# Mutating a minibinder against a zinc-ribbon protein

The target was a zinc-ribbon domain-containing protein from Enterobacterales.

Target sequence: MRMLKCYLANDREGHFATAGEAVSAPGQIWNCASCGCRLRLHASMHEDPWFEHDQQTVARHVLMACAHLDPEVKAEARHRKLRSLINGLETTVMVLSWYCVWCGEHYQGVKHCPRCLTGIYSIEEAHWRMNYCCNTLPG

Starting binder: SFEMLERQIRELLTLSAITINFLLNDAEMEGDDEVAEFAREKVEENAEISRMVARARTIGDLRVARAKLLRAARQVVRRGNEYLDRLQ

A model of the two together, with the target as the first chain:
């Protein structure tokens, strides 16, 4: 999960420390001030020190509520959920749609063609469309 | 049967309502006023269809309501997918 770099952390006593200050206190336990997730200190020669969320130590929902969650992750999660809902709606709509292979009639609802007055020659429209592209096997 | 068809319609109404509400909230958060307005119109249409079902007395009445609901739901699927595809 993408998390923003943290530059402030809580120590064991709940006081704030910067990543720069933390460089001088190796072995100290650091926690995110927003979600309480344990943090790992990164100190290298090529960048200012920063704290990384140790994501293995907390449940996903804890990270999802954190102020340091990358804003795009929340948007991506919303869009993924919306896509899931739309797909479910589409699937339900398609299983309520029928094609009578005898009459060539497209209809919705009860499996009962309005022309031949039976469901014997009708297949789900979703199934027909997929099979028509690859083969024409009835349901 | 009337009871089976009514249940089918109400289940679809529920799924449609949840999807429309999520689309509305998502469009508002993304600042897409056109999609948000479309979603509000579908909320009203969904409510109208719910009233049609509540007043239905025959299987024919239910078939009319279901046809309207299926058309509206297809519109939601189409516009929702177009919206999400633009956000990629």
């Amino acid at each position: 999960m993408r998390m923003l770099k943290c530059y402030l952390a809580n120590d064991r006593e709940g006081h704030f420390a910067t990543a720069g200050e933390a460089v001088s206190a190796p072995g100290q336990i650091w926690n995110c001030a927003s979600c309480g997730c344990r943090l790992r200190l990164h100190a290298s020669m090529h960048e200012d020190p920063w704290f990384e969320h140790d994501q293995q130590t907390v449940a996903r929902h804890v990270l999802m509520a954190c102020a340091h969650l990358d804003p795009e992750v929340k948007a991506e999660a919303r869009h993924r959920k919306l896509r899931s809902l739309i797909n479910g709606l589409e699937t339900t709509v398609m299983v309520l749609s029928w094609y009578c292979v005898w009459c060539g009639e497209h209809y919705q609802g009860v499996k009962h063609c309005p022309r031949c007055l039976t469901g014997i020659y009708s297949i789900e429209e979703a199934h027909w469309r997929m099979n028509y592209c690859c083969n024409t096997l009835p349901g | 049967s009337f009871e089976m068809l009514e249940r089918q319609i109400r289940e679809l109404l529920t799924l449609s309502a949840i999807t429309i509400n999520f689309l509305l909230n998502d469009a508002e958060m993304e600042g897409d006023d056109e999609v948000a307005e479309f979603a509000r119109e579908k909320v009203e249409e969904n409510a109208e269809i719910s009233r049609m079902v509540a007043r239905a007395r025959t299987i024919g009445d239910l078939r009319v309501a279901r046809a309207k609901l299926l058309r509206a739901a297809r519109q939601v699927v189409r516009r929702g997918n177009e919206y999400l595809d633009r956000l990629q």

All structures and binding outcomes here were computed, not measured.

## 1. Asn21Asp

Asn21, on binder helix 1, had no steady contact with the target. Mutation to aspartate was predicted to be tolerated. Asp21 found no partner either, and the starting design remained the template.

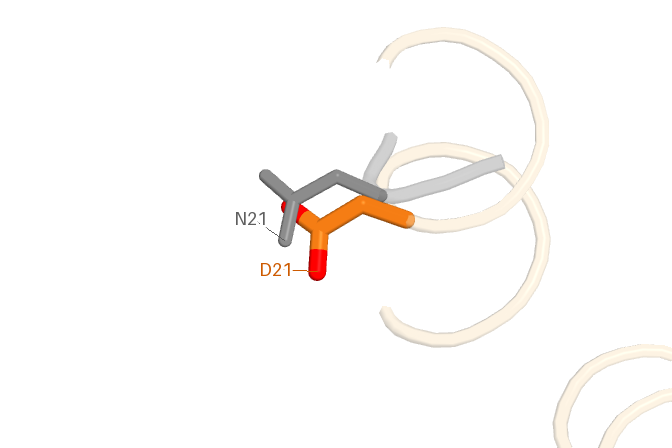
Asn21Asp, with the old side chain gray and the new one orange; target residues, blue in other close-ups, are too distant to draw. Throughout, dashed lines are the polar contacts of just the one model drawn; the text follows the consensus of the predictions, so the two can differ.

## 2. Asn21Asp, Met29Trp, Arg66Gln

Asn21Asp returned alongside mutations of Met29, which lay against target Arg78, and Arg66 on helix 3, which touched target Gly109. This variant was a better predicted binder and became the template.

Trp29 and Gln66 kept those partners. Asp21 now nestled against target Cys6, Tyr7 and His68, hydrogen bonding to His68 and the backbone of Tyr7 and Leu8. Binder Leu5, Leu13 and Thr14 also reached target Val110, Phe16 and Ala33, respectively. Backbone amides suit a carboxylate well, but Asp21 alone had changed little, so the gain probably depended on one or both companions.

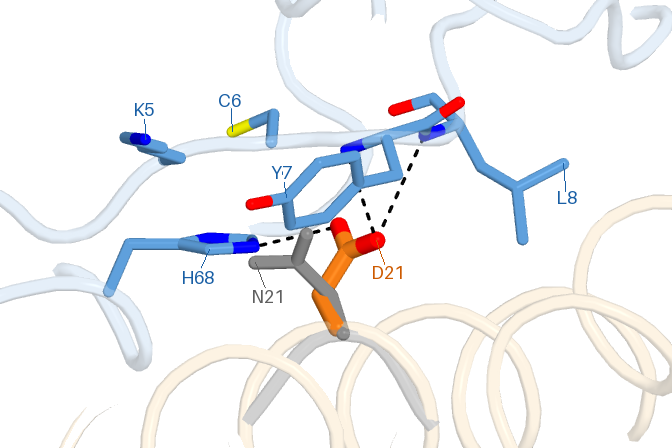
Asn21Asp, with the old binder laid onto the new pose, beside target Lys5, Cys6, Tyr7, Leu8 and His68.

## 3. Leu23Ala

Binder Leu23 rested on target Leu82. Trimming it to alanine made little difference in silico, and the template stood. Ala23 still reached Leu82, suggesting that the rest of the leucine added little.

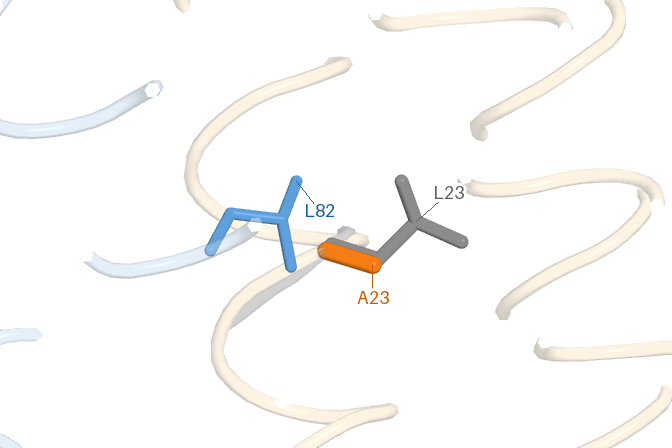
Leu23Ala beside target Leu82.

## 4. Arg10Pro, Thr14Ile, Asn25Gln

On helix 1, Arg10 hydrogen bonded to target His15, Thr14 touched target Ala33, and Asn25 lay against target Leu4 and Lys5, bonding to the latter's backbone. The variant was a far poorer predicted binder and was dropped.

Ile14 and Gln25 kept and extended their contacts, but Pro10 lost His15, and binder Asp21 lost its bond to target Leu8. Proline disrupts helices, making it the likeliest culprit, although it was not tested alone.

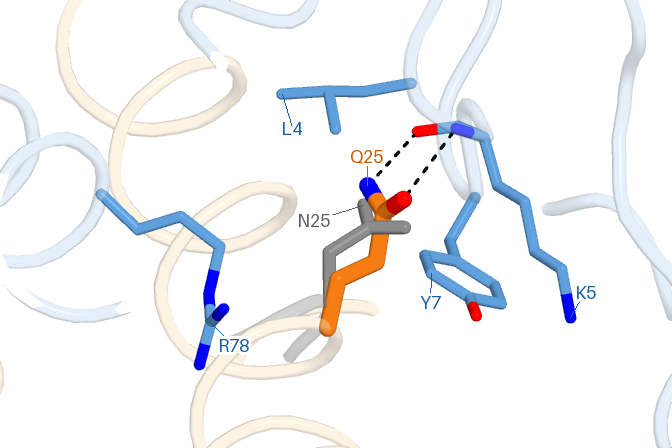
Asn25Gln with target Leu4, Lys5, Tyr7 and Arg78.

## 5. Thr19Val, Trp29Glu, Arg74Met

Binder Thr19 sat among target Leu85, Ile86 and Leu89, while binder Trp29 and Arg74 touched target Arg78 and Val93, respectively. The combination underperformed in silico and was not kept.

All three replacements retained these partners, yet the pose shifted and helix 1 lost contacts with target Leu8, Phe16 and Ala33. The local contacts did not reveal which mutation was responsible.

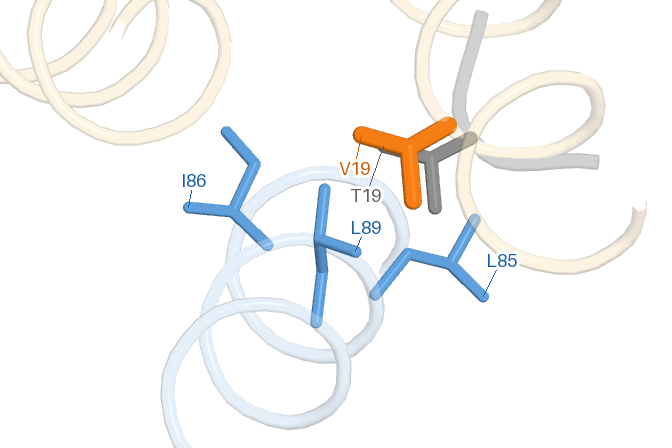
Thr19Val with target Leu85, Ile86 and Leu89.

## 6. Leu24Lys, Gln66Lys, Asn81Tyr

In the template, Leu24 touched target Tyr7, Gln66 touched target Gly109, and Asn81 hydrogen bonded to target Arg83. The three mutations were predicted to be tolerated but were not carried forward.

Lys24 added a salt bridge to target Asp48, Lys66 moved to target Leu96, and Tyr81 hydrogen bonded to target Asn87 and Glu90. Meanwhile, binder Arg40 lost its own bridge to Asp48, and binder Glu28 came close to that like charge. Gains and losses may have cancelled.

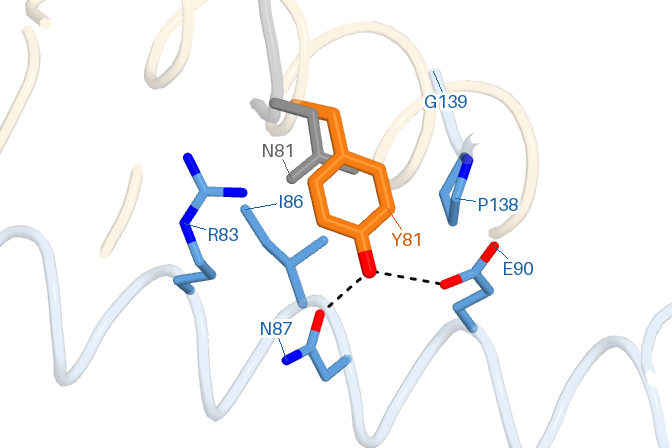
Asn81Tyr near target Arg83, Ile86, Asn87 and Glu90.

## 7. Thr14Ala, Glu28His, Val43Trp

On the binder, Thr14 met target Ala33, Glu28 hydrogen bonded to target Tyr7, and Val43 of helix 2 lay against target Tyr7, Leu8 and Thr18. Together, the mutations were predicted to destabilize the complex, so the template stayed.

None of the new residues held a steady contact, and binder Asp21 lost its bond to the Tyr7 backbone. Tryptophan may have been too bulky here, though either of the other changes could have contributed.

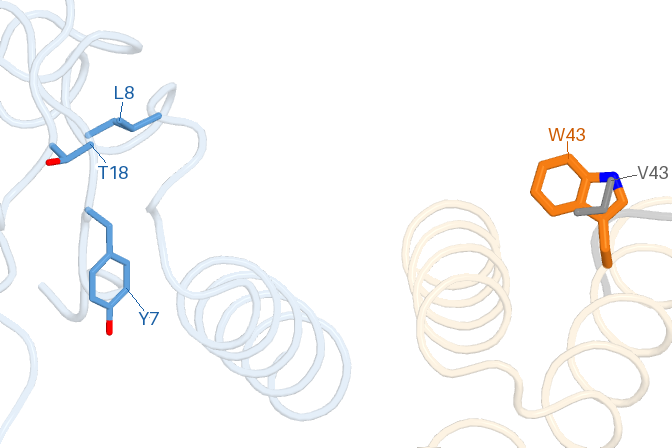
Val43Trp with target Tyr7, Leu8 and Thr18.

## 8. Ser50Arg

Ser50, on binder helix 2, touched target Phe16 and hydrogen bonded to its backbone. Arginine was predicted to be damaging and was discarded. It made no steady contact, and helix 1 lost contacts with target Leu8, Phe16 and Ala33. A small hydroxyl probably fitted close against the target strand where a long side chain could not.

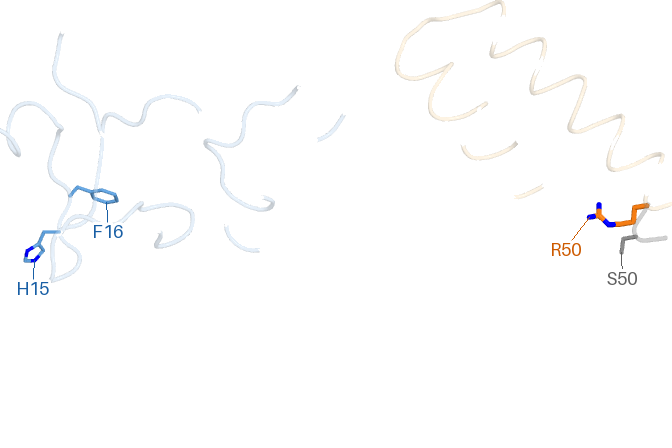
Ser50Arg beside target His15 and Phe16.

## 9. Leu12Ser, Val77Met, Gly80Met

Binder Leu12 touched target Thr92. On helix 3, Val77 sat against target Ile86, Leu89 and Glu90, and Gly80 just grazed that isoleucine. The variant underperformed severely in silico and was set aside.

It could not be placed reliably on the target, leaving no contacts to interpret. Two methionines may have crowded the target helix, or serine may have removed useful hydrophobic surface.

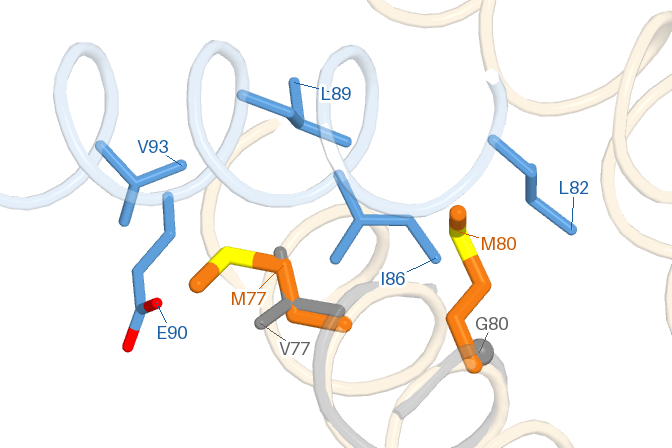
Val77Met and Gly80Met, laid onto the template's pose, with target Leu82, Ile86, Leu89, Glu90 and Val93.

## 10. Arg10Tyr, Ser50Met, Leu84Ile

Binder Arg10 and Ser50 hydrogen bonded to target His15 and Phe16, respectively, while binder Leu84 contacted target His79, Leu82 and Arg83. The result was a much poorer predicted binder, and the template was retained.

Tyr10 still bonded to His15, but Met50 touched His15 and Phe16 without the backbone bond, and Ile84 lost His79. Losing serine again plausibly hurt, although its share could not be separated out.

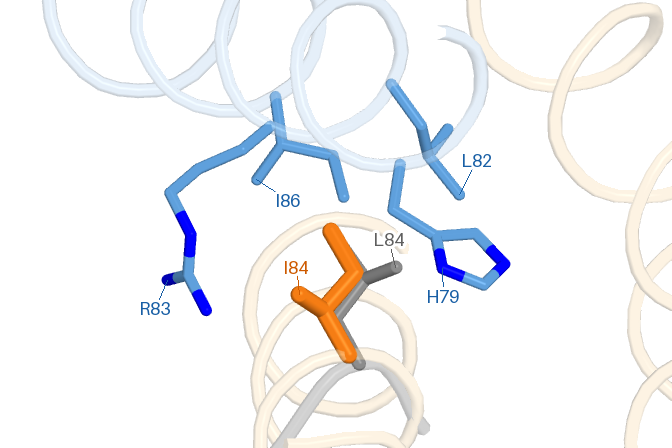
Leu84Ile with target His79, Leu82, Arg83 and Ile86.

## 11. Glu28Asp, Trp29Glu, Gln66Arg

The template's Glu28 hydrogen bonded to target Tyr7, and its Trp29 and Gln66 touched target Arg78 and Gly109, respectively. This set was predicted to be damaging and was not adopted.

Asp28 lost Tyr7, perhaps for lack of reach, while Glu29 stayed on Arg78 and Arg66 only brushed Gly109. The contacts that binder Leu5, Leu13 and Thr14 had gained in variant 2 disappeared, hinting that position 29 or 66 influenced how the binder sat.

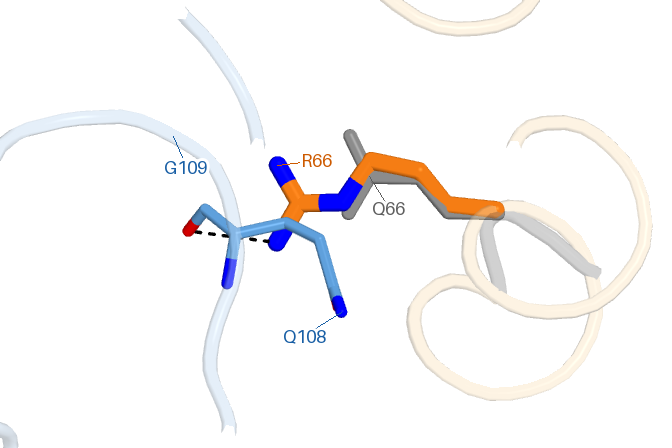
Gln66Arg, with the old binder laid onto the new pose, near target Gln108 and Gly109.

## 12. Leu13Phe

Binder Leu13 leaned on target Phe16. Phenylalanine was predicted to destabilize the complex greatly and was rejected. Phe13 still touched Phe16, but binder Asp21 lost its packing against target Tyr7 and its bond to target Leu8. The larger ring may have nudged helix 1 out of position.

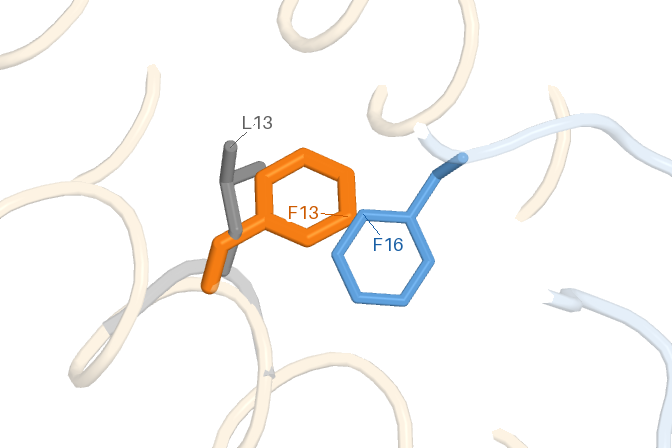
Leu13Phe beside target Phe16.

## 13. Val77Ile

Binder Val77, in contact with target Ile86, Leu89 and Glu90, became isoleucine. The variant was a comparable predicted binder, leaving the template unchanged. Ile77 had the same partners, so one extra carbon apparently fitted without adding much.

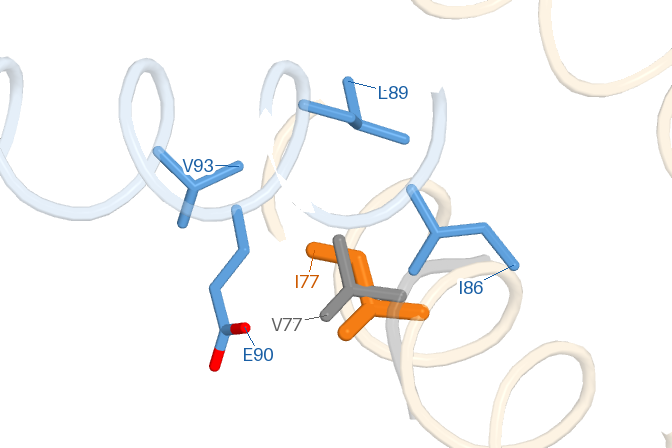
Val77Ile with target Ile86, Leu89, Glu90 and Val93.

## 14. Val43Ala

Binder Val43 touched target Tyr7, Leu8 and Thr18. Alanine was predicted to be tolerated, though the template kept valine. Ala43 reached only Leu8, which suggested that the other contacts were dispensable.

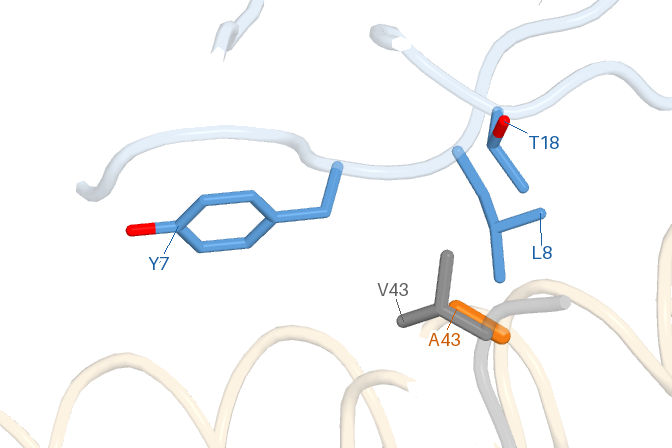
Val43Ala with target Tyr7, Leu8 and Thr18.

## 15. Phe22Val

Phe22, on binder helix 1, was surrounded by target Leu4, Pro71, Arg78, Lys81, Leu82 and Leu85. The valine variant outperformed the template by a wide margin in silico and replaced it.

Val22 kept just the leucines. Binder Glu30 settled against target His79, while binder Asp26 lost its salt bridge to target Arg78. The ring had probably been too large for this site, and a compact aliphatic group may have let the helix seat more comfortably.

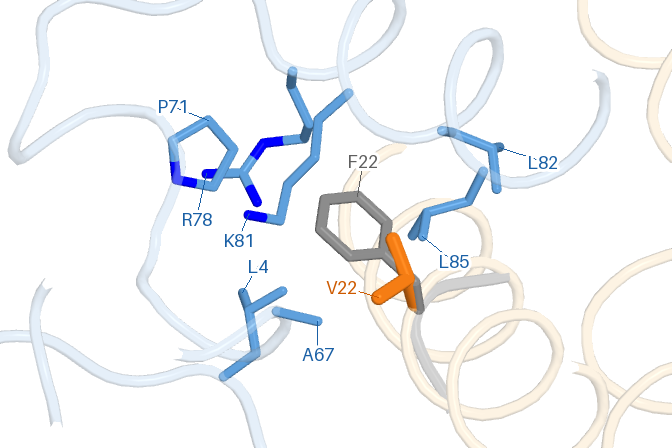
Phe22Val among target Leu4, Pro71, Arg78, Lys81, Leu82 and Leu85.

## 16. Glu44His, Ala54Gln, Leu84Trp

In the new template, Glu44 lay near the like-charged target Glu21, Ala54 touched target His15, and Leu84 contacted target His79, Leu82 and Arg83. The variant was a poorer predicted binder and went no further.

His44 removed the charge conflict but only skimmed target Thr18, and Gln54 kept His15. Trp84 lost Leu82, while binder Val77 lost target Ile86. Bulk at position 84 may have disturbed helix 3, though no variant isolated it.

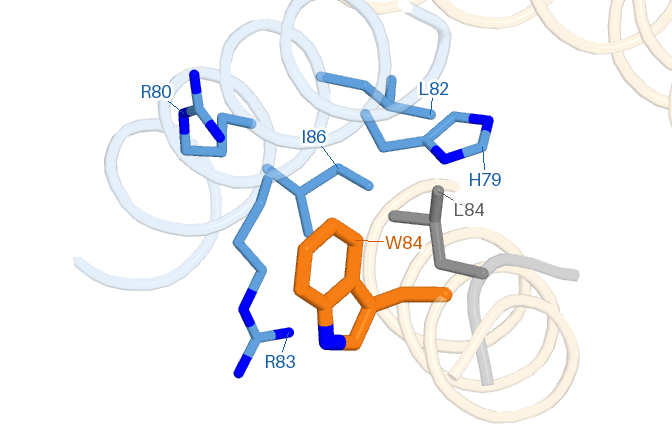
Leu84Trp with target His79, Arg80, Leu82, Arg83 and Ile86.

## 17. Gln8Glu, Thr19Val, Trp29Arg

Along helix 1, Gln8 lightly brushed target Leu96, Gly109 and Val110, Thr19 met target Leu85, Ile86 and Leu89, and Trp29 lay on target Arg78. The mutations were predicted to be tolerated, and the template stood.

Glu8 had no steady partner, and Val19 lost Ile86. Arg29 formed a salt bridge with target Asp70 while remaining beside the positive Arg78, so attraction and repulsion may have balanced.

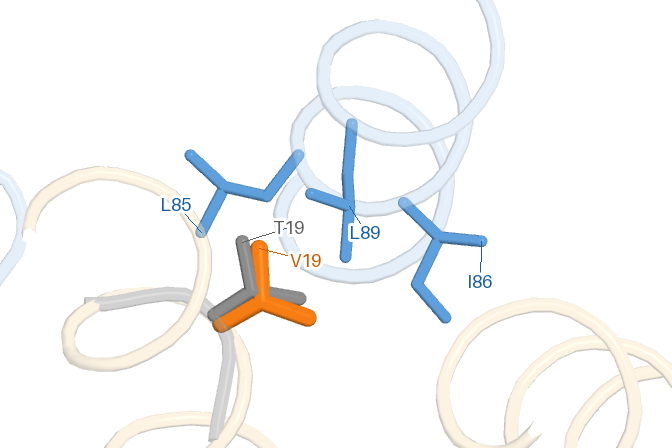
Thr19Val beside target Leu85, Ile86 and Leu89.

## 18. Trp29Leu

Binder Trp29, resting on target Arg78, was changed to leucine. The variant performed about equally in silico and was not adopted. Leu29 kept the contact, suggesting that an aromatic ring was unnecessary. Binder Asp26 and Glu30 traded hydrogen bonds to target His79 for salt bridges to Arg78.

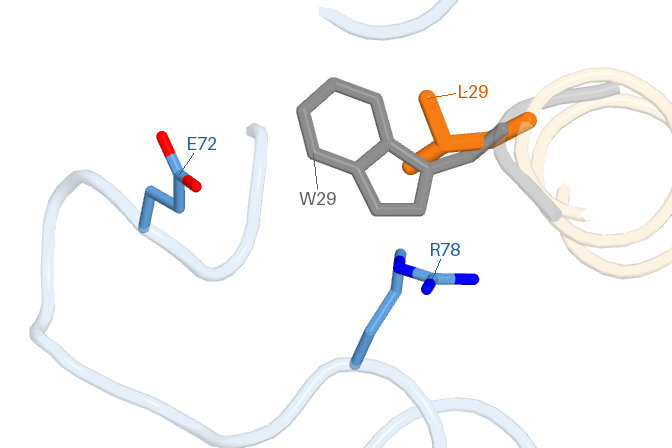
Trp29Leu near target Glu72 and Arg78.

## The final design and what the target wants

Variant 15 was the best overall and a far better predicted binder than the start. It carried Asn21Asp, Phe22Val, Met29Trp and Arg66Gln.

Final binder: SFEMLERQIRELLTLSAITIDVLLNDAEWEGDDEVAEFAREKVEENAEISRMVARARTIGDLRVAQAKLLRAARQVVRRGNEYLDRLQ

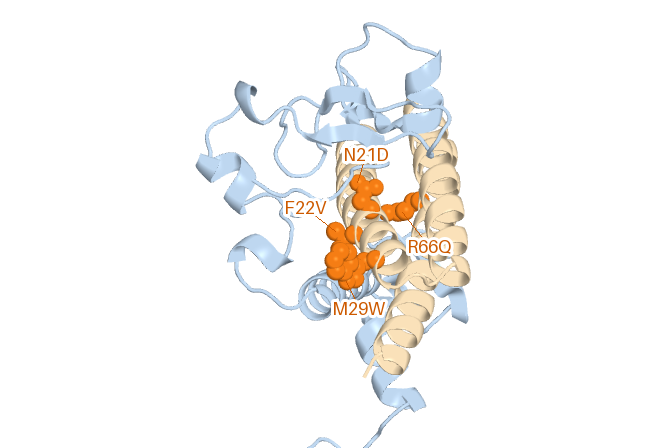
The final complex, with the target pale blue, the binder pale orange and the mutated side chains as orange spheres.

The predictions favored a binder spanning two target surfaces. The first was the helix bearing Leu82, Leu85, Ile86 and Leu89, covered by binder Leu15, Ile18, Thr19, Val22, Val77 and Leu84. Modestly sized, mostly aliphatic side chains suited it, with valine at binder position 22 giving the clearest predicted gain.

The second comprised target Cys6 to Leu8, Phe16 and His68. Here the predictions favored short polar binder residues that bond to backbone, Asp21 and Ser50, together with leucine at position 13.

Binder positions 23 and 43 accepted alanine, 77 accepted isoleucine, and 29 accepted leucine. The predictions argued against phenylalanine at 13 or 22 and arginine at 50. Less certainly, because they appeared only in combinations, proline at 10, glutamate at 29 and added bulk at 43, 80 or 84 were also disfavored.